# Designing a minibinder for phospholipase A2

The target is phospholipase A2 from Engystomops pustulosus: MVLEVLNRRVSDFNFYGCQCGFGFGRQIVDGIDRCCYELRCCMTPFRTDKCRPQEVSFYYTYRNGTITCDDEDKSGCARKSCECAREAVLCFMGQNFSNLNAKYFFLALCDRGRLPC

The starting design is an 89-residue minibinder: KIYILDAYAEDGVLIVDVRDEDGNRFRETFPNSDVMNLSIRGFARKLRASVEEARSKGEYDDSPLDEDAVEVDIEEFDALDVLALAKRR

Structure prediction before any mutation:
């Protein structure tokens, strides 16, 4: 999804800003960082012991600039994870990636704690 | 199972406060250079190994708990991991 839509690797976002890593920090430093915050908050409501979004694969189609989630059960773990991933990728498309904010977390400028959803 | 209570950088060092299932607490530190280029899964492995070593030596953290601390599973802290699970038809 990320490579095909954004021509970037997921690893390009590791530790970007305050939200795109551990998720510890009370700031959002730009639009990319906000997208990471929103992705975390998208998954939080449905994460359970039986549905761990970081462990469940999901299926999508990408055609004519459109991302479609293909898992049939709209209430299922895979479908909910796909919808969050789709929203995050669409969010990233609308933002400028800043090399200055890559690895920003390690500049020690993020306030301690987590931004609540 | 290990939970992250806080993670922050200070003076070129990453500081990670963790708790195990028994309520034992650990404060683990890493030079930023050891961490910043790791995958998130690579970091989780490194942190788990560091905690296991501290536990075996009885090196616990007795500092006061932050009442507002959010506990985050070491295997689930990175929201971006969901993006790696996408399978294209």

All structures and binding effects described here come from computational prediction, and none has been measured.

## The first strand and its neighbours

The first candidate, Leu5Ile+Asp17Asn, is predicted to be harmless. These residues, on the binder's first and second strands, only graze target Phe24 and Arg112 respectively, before and after mutation. The starting design remains the baseline, the best design so far.

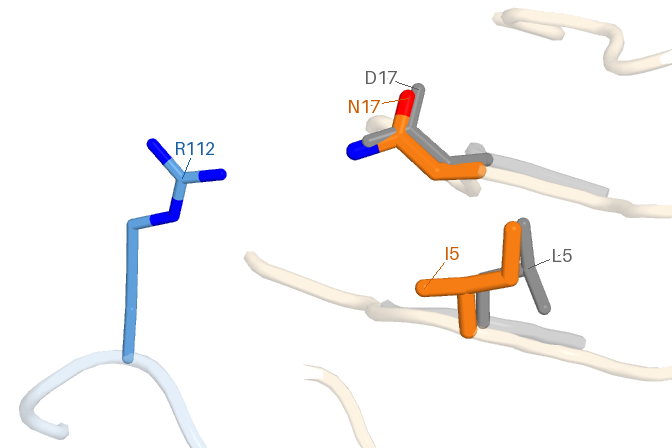
Leu5Ile+Asp17Asn near target Arg112, with old side chains gray, new ones orange and target residues blue. Here and below, any dashes link polar atoms that lie close in one sampled model; the text counts only contacts that most of the models share.

Ala7Ile+Ala9Val is predicted to be helpful and becomes the baseline. On the first strand, Ile7 keeps alanine's contacts with target Phe22 and Phe24, while Val9 adds target Phe105 to Phe106 and Ala108. Larger hydrophobic side chains plausibly cover this aromatic surface better, though neither mutation is tested alone.

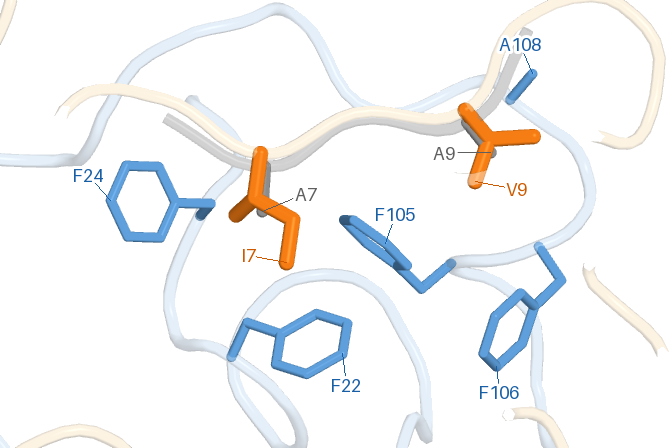
Ala7Ile+Ala9Val beside target Phe22, Phe24, Phe105, Phe106 and Ala108.

Val9Tyr+Asn32Val is predicted to be harmful and is discarded. Tyr9 loses target Phe105, and in the binder's first helix, Val32 cannot make asparagine's hydrogen bond to the backbone of target Phe106. Either loss could be responsible.

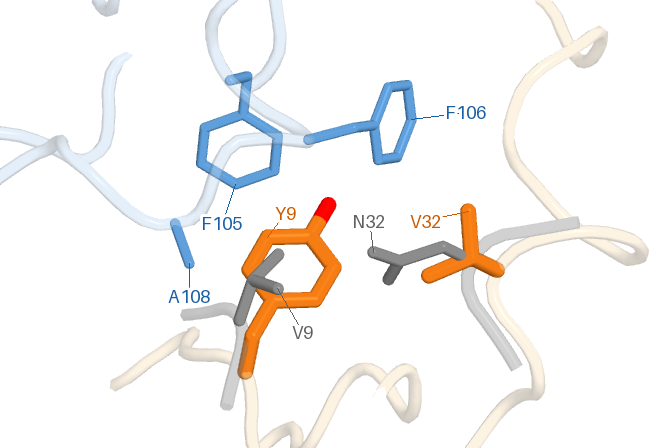
Val9Tyr+Asn32Val with target Phe105, Phe106 and Ala108.

## The C-terminal segment and the aromatic patch

For Tyr8Lys+Arg88Asp, the prediction is a harmless change, so the baseline stands. Lys8 gives up tyrosine's contact with target Arg112. On the binder's fourth strand, Asp88 replaces a salt bridge to target Glu4 with a nearby like charge. The contacts do not explain why this is tolerated.

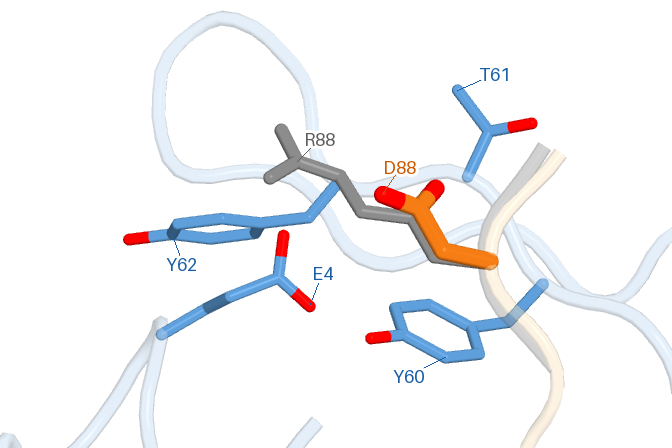
Arg88Asp near target Glu4, Tyr60, Thr61 and Tyr62.

Ile7Gly+Arg89Trp is predicted to be harmful and is dropped. At the binder's C terminus, Trp89 retains arginine's contacts with target Tyr59 and Asp70 and its backbone hydrogen bond with target Tyr60. Gly7, however, loses target Phe22 and only brushes Phe24. Glycine offers little hydrophobic surface and tends to destabilize strands, making it the likelier cause.

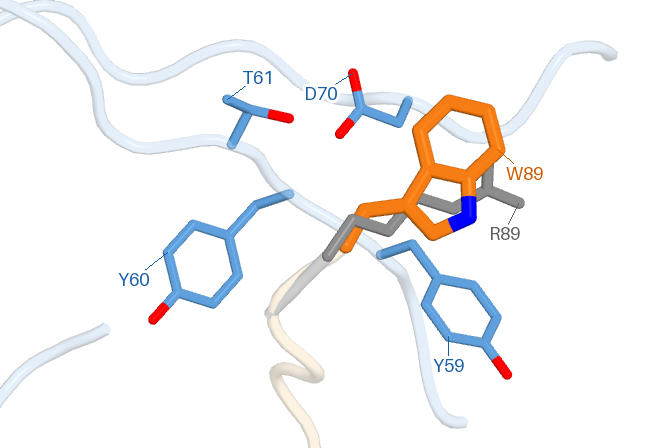
Arg89Trp beside target Tyr59, Tyr60, Thr61 and Asp70.

Ile7Ala+Leu85Arg is predicted to be harmless and is not adopted. Ala7 still reaches target Phe22 and Phe24, hinting that Val9 supplied much of the earlier gain. At the end of the binder's third helix, Arg85 lies along target Gln54, Glu55 and Val56 as leucine does. It also keeps the backbone hydrogen bond with target Phe58, which needs no particular side chain.

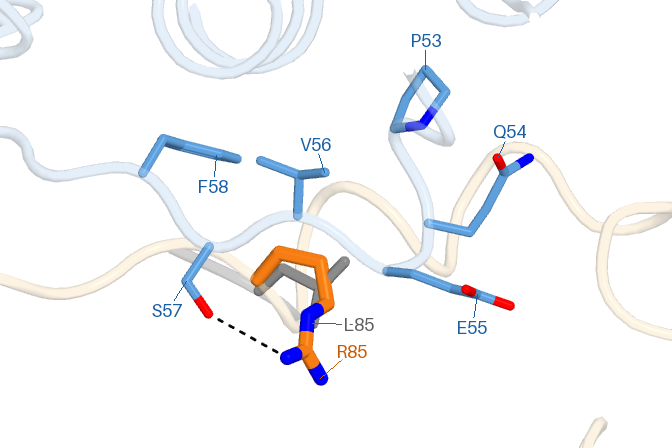
Leu85Arg along target residues Pro53 to Phe58.

## The loop and the third helix

Glu67Ile+Phe77Leu is predicted to be helpful, and both mutations join the baseline. In the loop before the third helix, Ile67 rests against target Arg112, where glutamate has no lasting contact. In the helix, Leu77 keeps target Phe22 but releases Phe24, while binder Ile7 gains target Phe105. The smaller leucine may let the surrounding residues settle better.

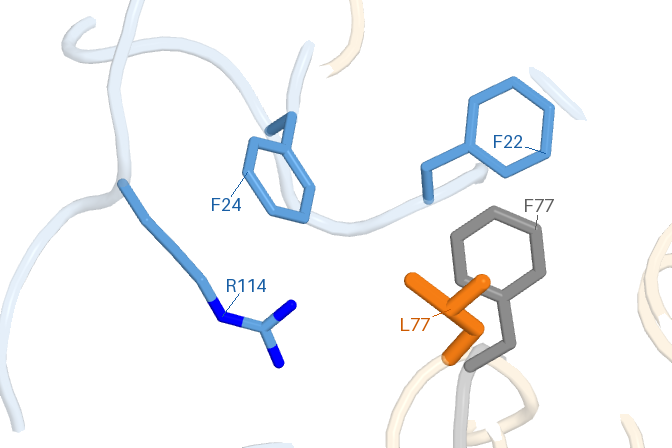
Phe77Leu with target Phe22, Phe24 and Arg114.

Ile7Arg+Asp66Glu is predicted to be severely harmful and is rejected. The loop's Glu66 preserves aspartate's salt bridge to target Arg112. Arg7 still meets target Phe22 and Phe24 but loses Phe105, and placing a charge among these rings is probably the main cost.

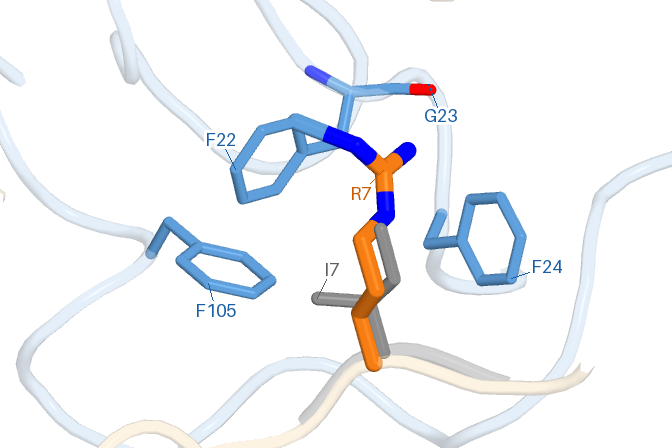
Ile7Arg beside target Phe22, Gly23, Phe24 and Phe105.

A harmless result is predicted for Ile67Leu+Glu76Trp, leaving the baseline in place. Leu67 loses target Arg112, while Trp76 in the third helix keeps target Arg47 and adds Thr48 and Pro53. These changes may offset each other, or neither may matter much.

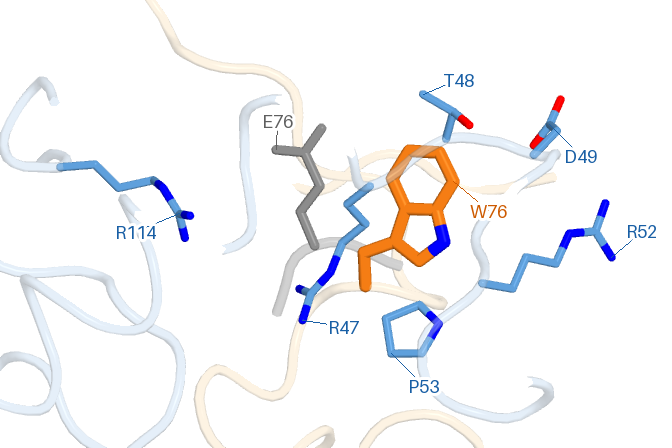
Glu76Trp near target Arg47, Thr48, Asp49, Arg52, Pro53 and Arg114.

Leu83Gln+Ala86Phe is predicted to be harmful and is set aside. Leu83, in the third helix, nestles among target Val2, Val10, Leu39 and Ala85, whereas polar glutamine keeps only Val10. On the fourth strand, Phe86 loses alanine's contacts with target Phe58 and Tyr60 and picks up target Ala85. Both too much polarity at 83 and too much bulk at 86 are plausible causes.

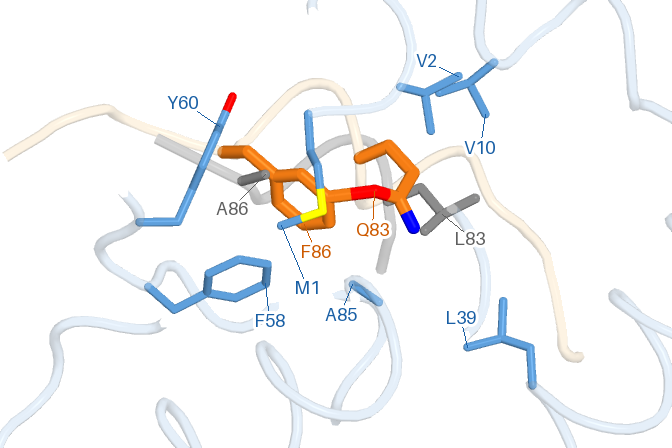
Leu83Gln+Ala86Phe among target Met1, Val2, Val10, Leu39, Phe58, Tyr60 and Ala85.

Leu80Ile+Leu85Met, both in the third helix, is predicted to be harmless and is not kept. Ile80 holds target Phe13 but loses Cys20. Met85 adds side-chain contacts with target Ser57 and Phe58 and retains the backbone hydrogen bond, again suggesting a tolerant position.

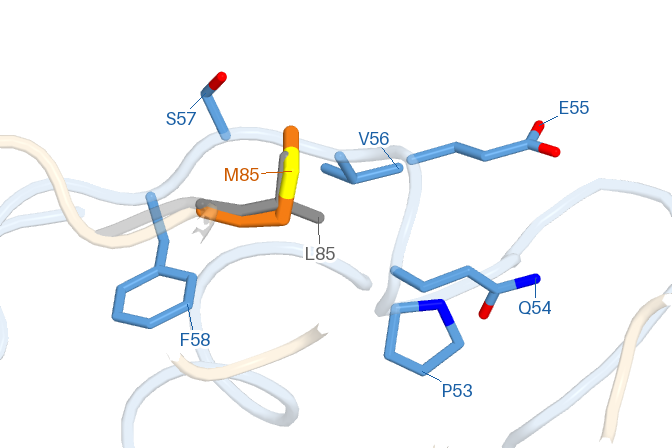
Leu85Met along target residues Pro53 to Phe58.

## Polar contacts around the interface

Asp6Asn+Lys87Thr is predicted to be harmless, and the baseline stays. On the first strand, Asn6 trades a salt bridge with target Arg112 for a hydrogen bond to the backbone of target Gly113. Thr87 loses target Ser57 but keeps the backbone hydrogen bonds with target Phe58 and Tyr60, so the strand pairing survives.

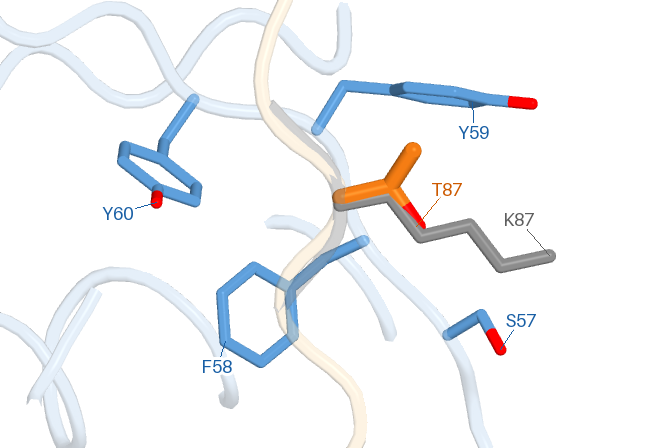
Lys87Thr beside target Ser57, Phe58, Tyr59 and Tyr60.

Glu75Asp+Arg88Lys is also predicted to be harmless and is not carried forward. In the third helix, Asp75 avoids the like charge of target Glu55 and forms a salt bridge with target Arg52. Lys88 keeps the bridge to target Glu4 but loses a hydrogen bond to the backbone of target Tyr62. Neither charge changes sign, which may explain the even result.

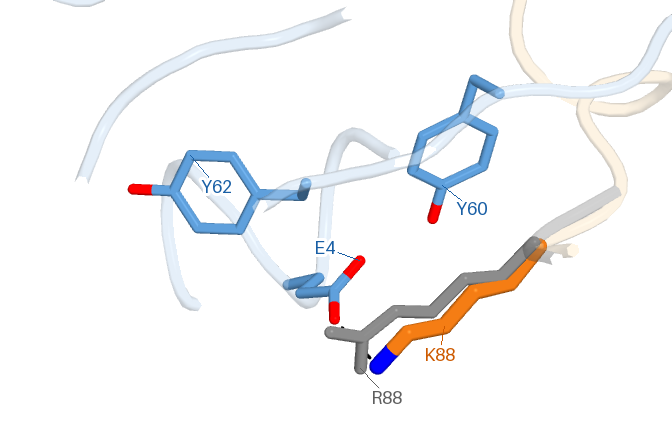
Arg88Lys with target Glu4, Tyr60 and Tyr62.

## Hydrophobic contacts from strand, loop and helices

Ile7Ala+Ile67Glu, which restores two starting residues, is predicted to be harmless. Ala7 loses target Phe105 and Glu67 loses target Arg112, yet the design holds its level. This points to Val9 and Leu77 as the more important members of their pairs. The baseline keeps both isoleucines.

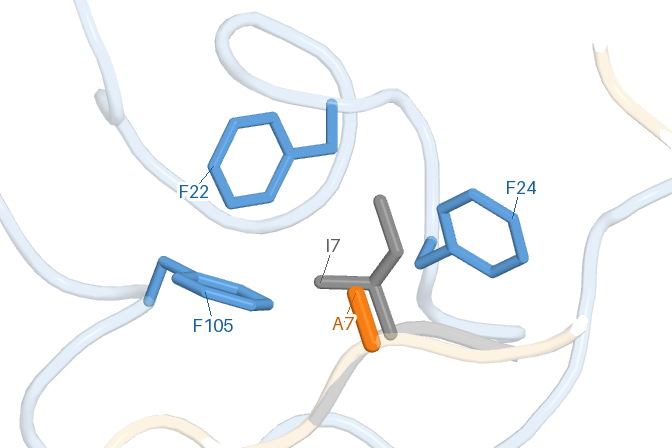
Ile7Ala beside target Phe22, Phe24 and Phe105.

Ala79Trp+Arg88Lys is predicted to be helpful and becomes the baseline. In the third helix, Ala79 touches only target Arg40, whereas Trp79 also reaches target Cys36, Leu39 and Met43 and hydrogen-bonds to the backbone of target Gly21. Lys88 keeps its bridge to target Glu4. Since Lys88 brought no gain alongside Asp75, the large indole ring probably drives the improvement by filling available space.

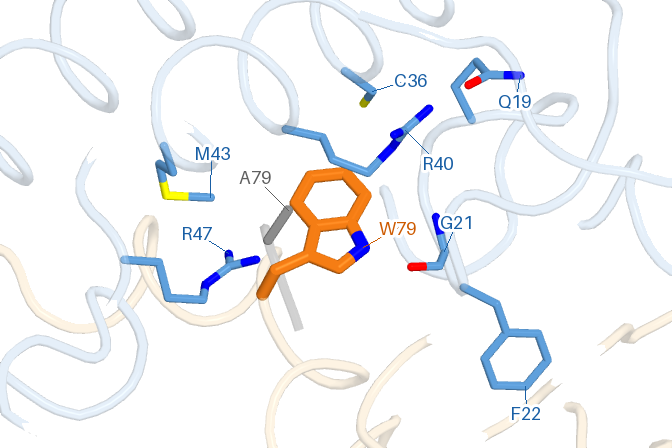
Ala79Trp among target Gln19, Gly21, Phe22, Cys36, Arg40, Met43 and Arg47.

Val72Ala+Glu76Val is predicted to be very harmful and is discarded. In the loop, Ala72 is left with only glancing contact with target Phe24 and Arg114, and binder Val70 loses both. Val76 gives up a salt bridge with target Arg47 and touches target Phe22 instead. Because tryptophan was tolerated at 76, the loosened loop is a likely cause, though valine's poor helix propensity may contribute.

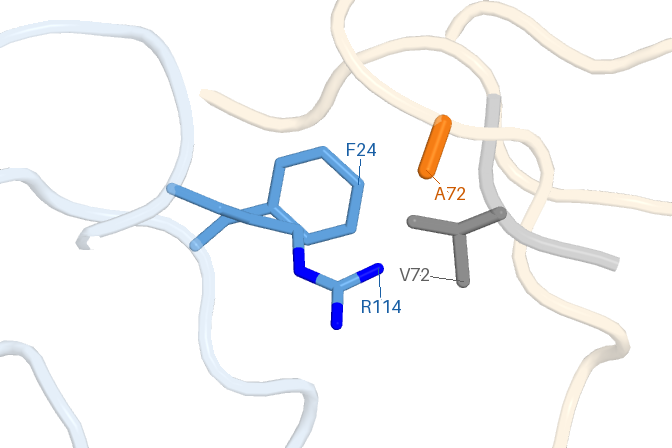
Val72Ala with target Phe24 and Arg114.

Val35Ile+Arg41Gln is predicted to be harmful, so the baseline is retained. In the first helix, Ile35 touches target Phe106 just as valine does. In the second, Gln41 still meets target Gln54 but loses arginine's hydrogen bond to its backbone. Binder Glu75 and Trp79 also lose their hydrogen bonds to target Gln54 and Gly21, suggesting a disturbance that spreads to the third helix.

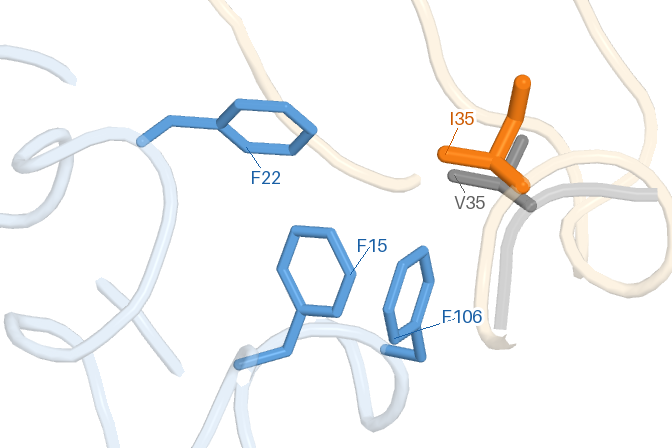
Val35Ile near target Phe15, Phe22 and Phe106.

## What this target wants

The best design carries Ala7Ile, Ala9Val, Glu67Ile, Phe77Leu, Ala79Trp and Arg88Lys. It is predicted to be far better than the start, with a confidently modelled interface.

Its sequence is: KIYILDIYVEDGVLIVDVRDEDGNRFRETFPNSDVMNLSIRGFARKLRASVEEARSKGEYDDSPLDIDAVEVDIEELDWLDVLALAKKR

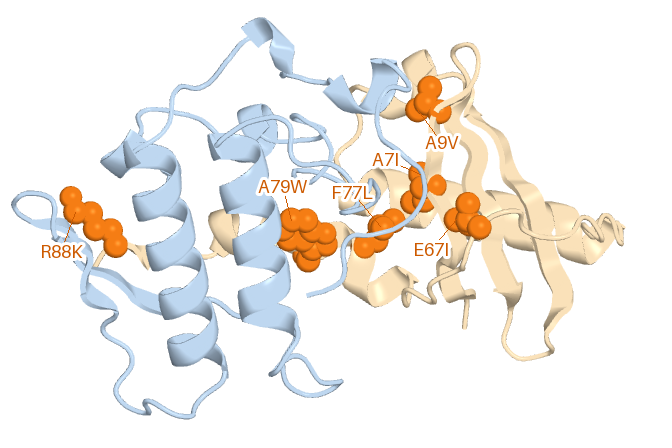
The final complex, with the target pale blue, the binder pale orange and side chains that differ from the start as orange spheres.

The predictions favor hydrophobic coverage of the target's aromatic patch, formed by Phe22, Phe24, Phe105 and Phe106. On the binder, that means isoleucine or alanine at 7, valine at 9 and 72, and leucine at 77. In the third helix they favor tryptophan at 79, against target Cys36, Leu39 and Met43, and leucine at 83, among target Val2, Val10 and Leu39. A small residue at binder position 86 appears to suit the backbone pairing with target Phe58 and Tyr60.

Binder Asn32 and Arg41, which hydrogen-bond to the target backbone, seem worth keeping. Binder positions 6, 67, 85, 87 and 88 are more forgiving, and the salt bridges at 6 and 88 appear dispensable.

The predictions argue against glycine or arginine at binder position 7, bulky rings at 9 or 86, a polar residue at 83 and a smaller one at 72. Because every candidate pairs two mutations, these preferences for individual positions remain inferences.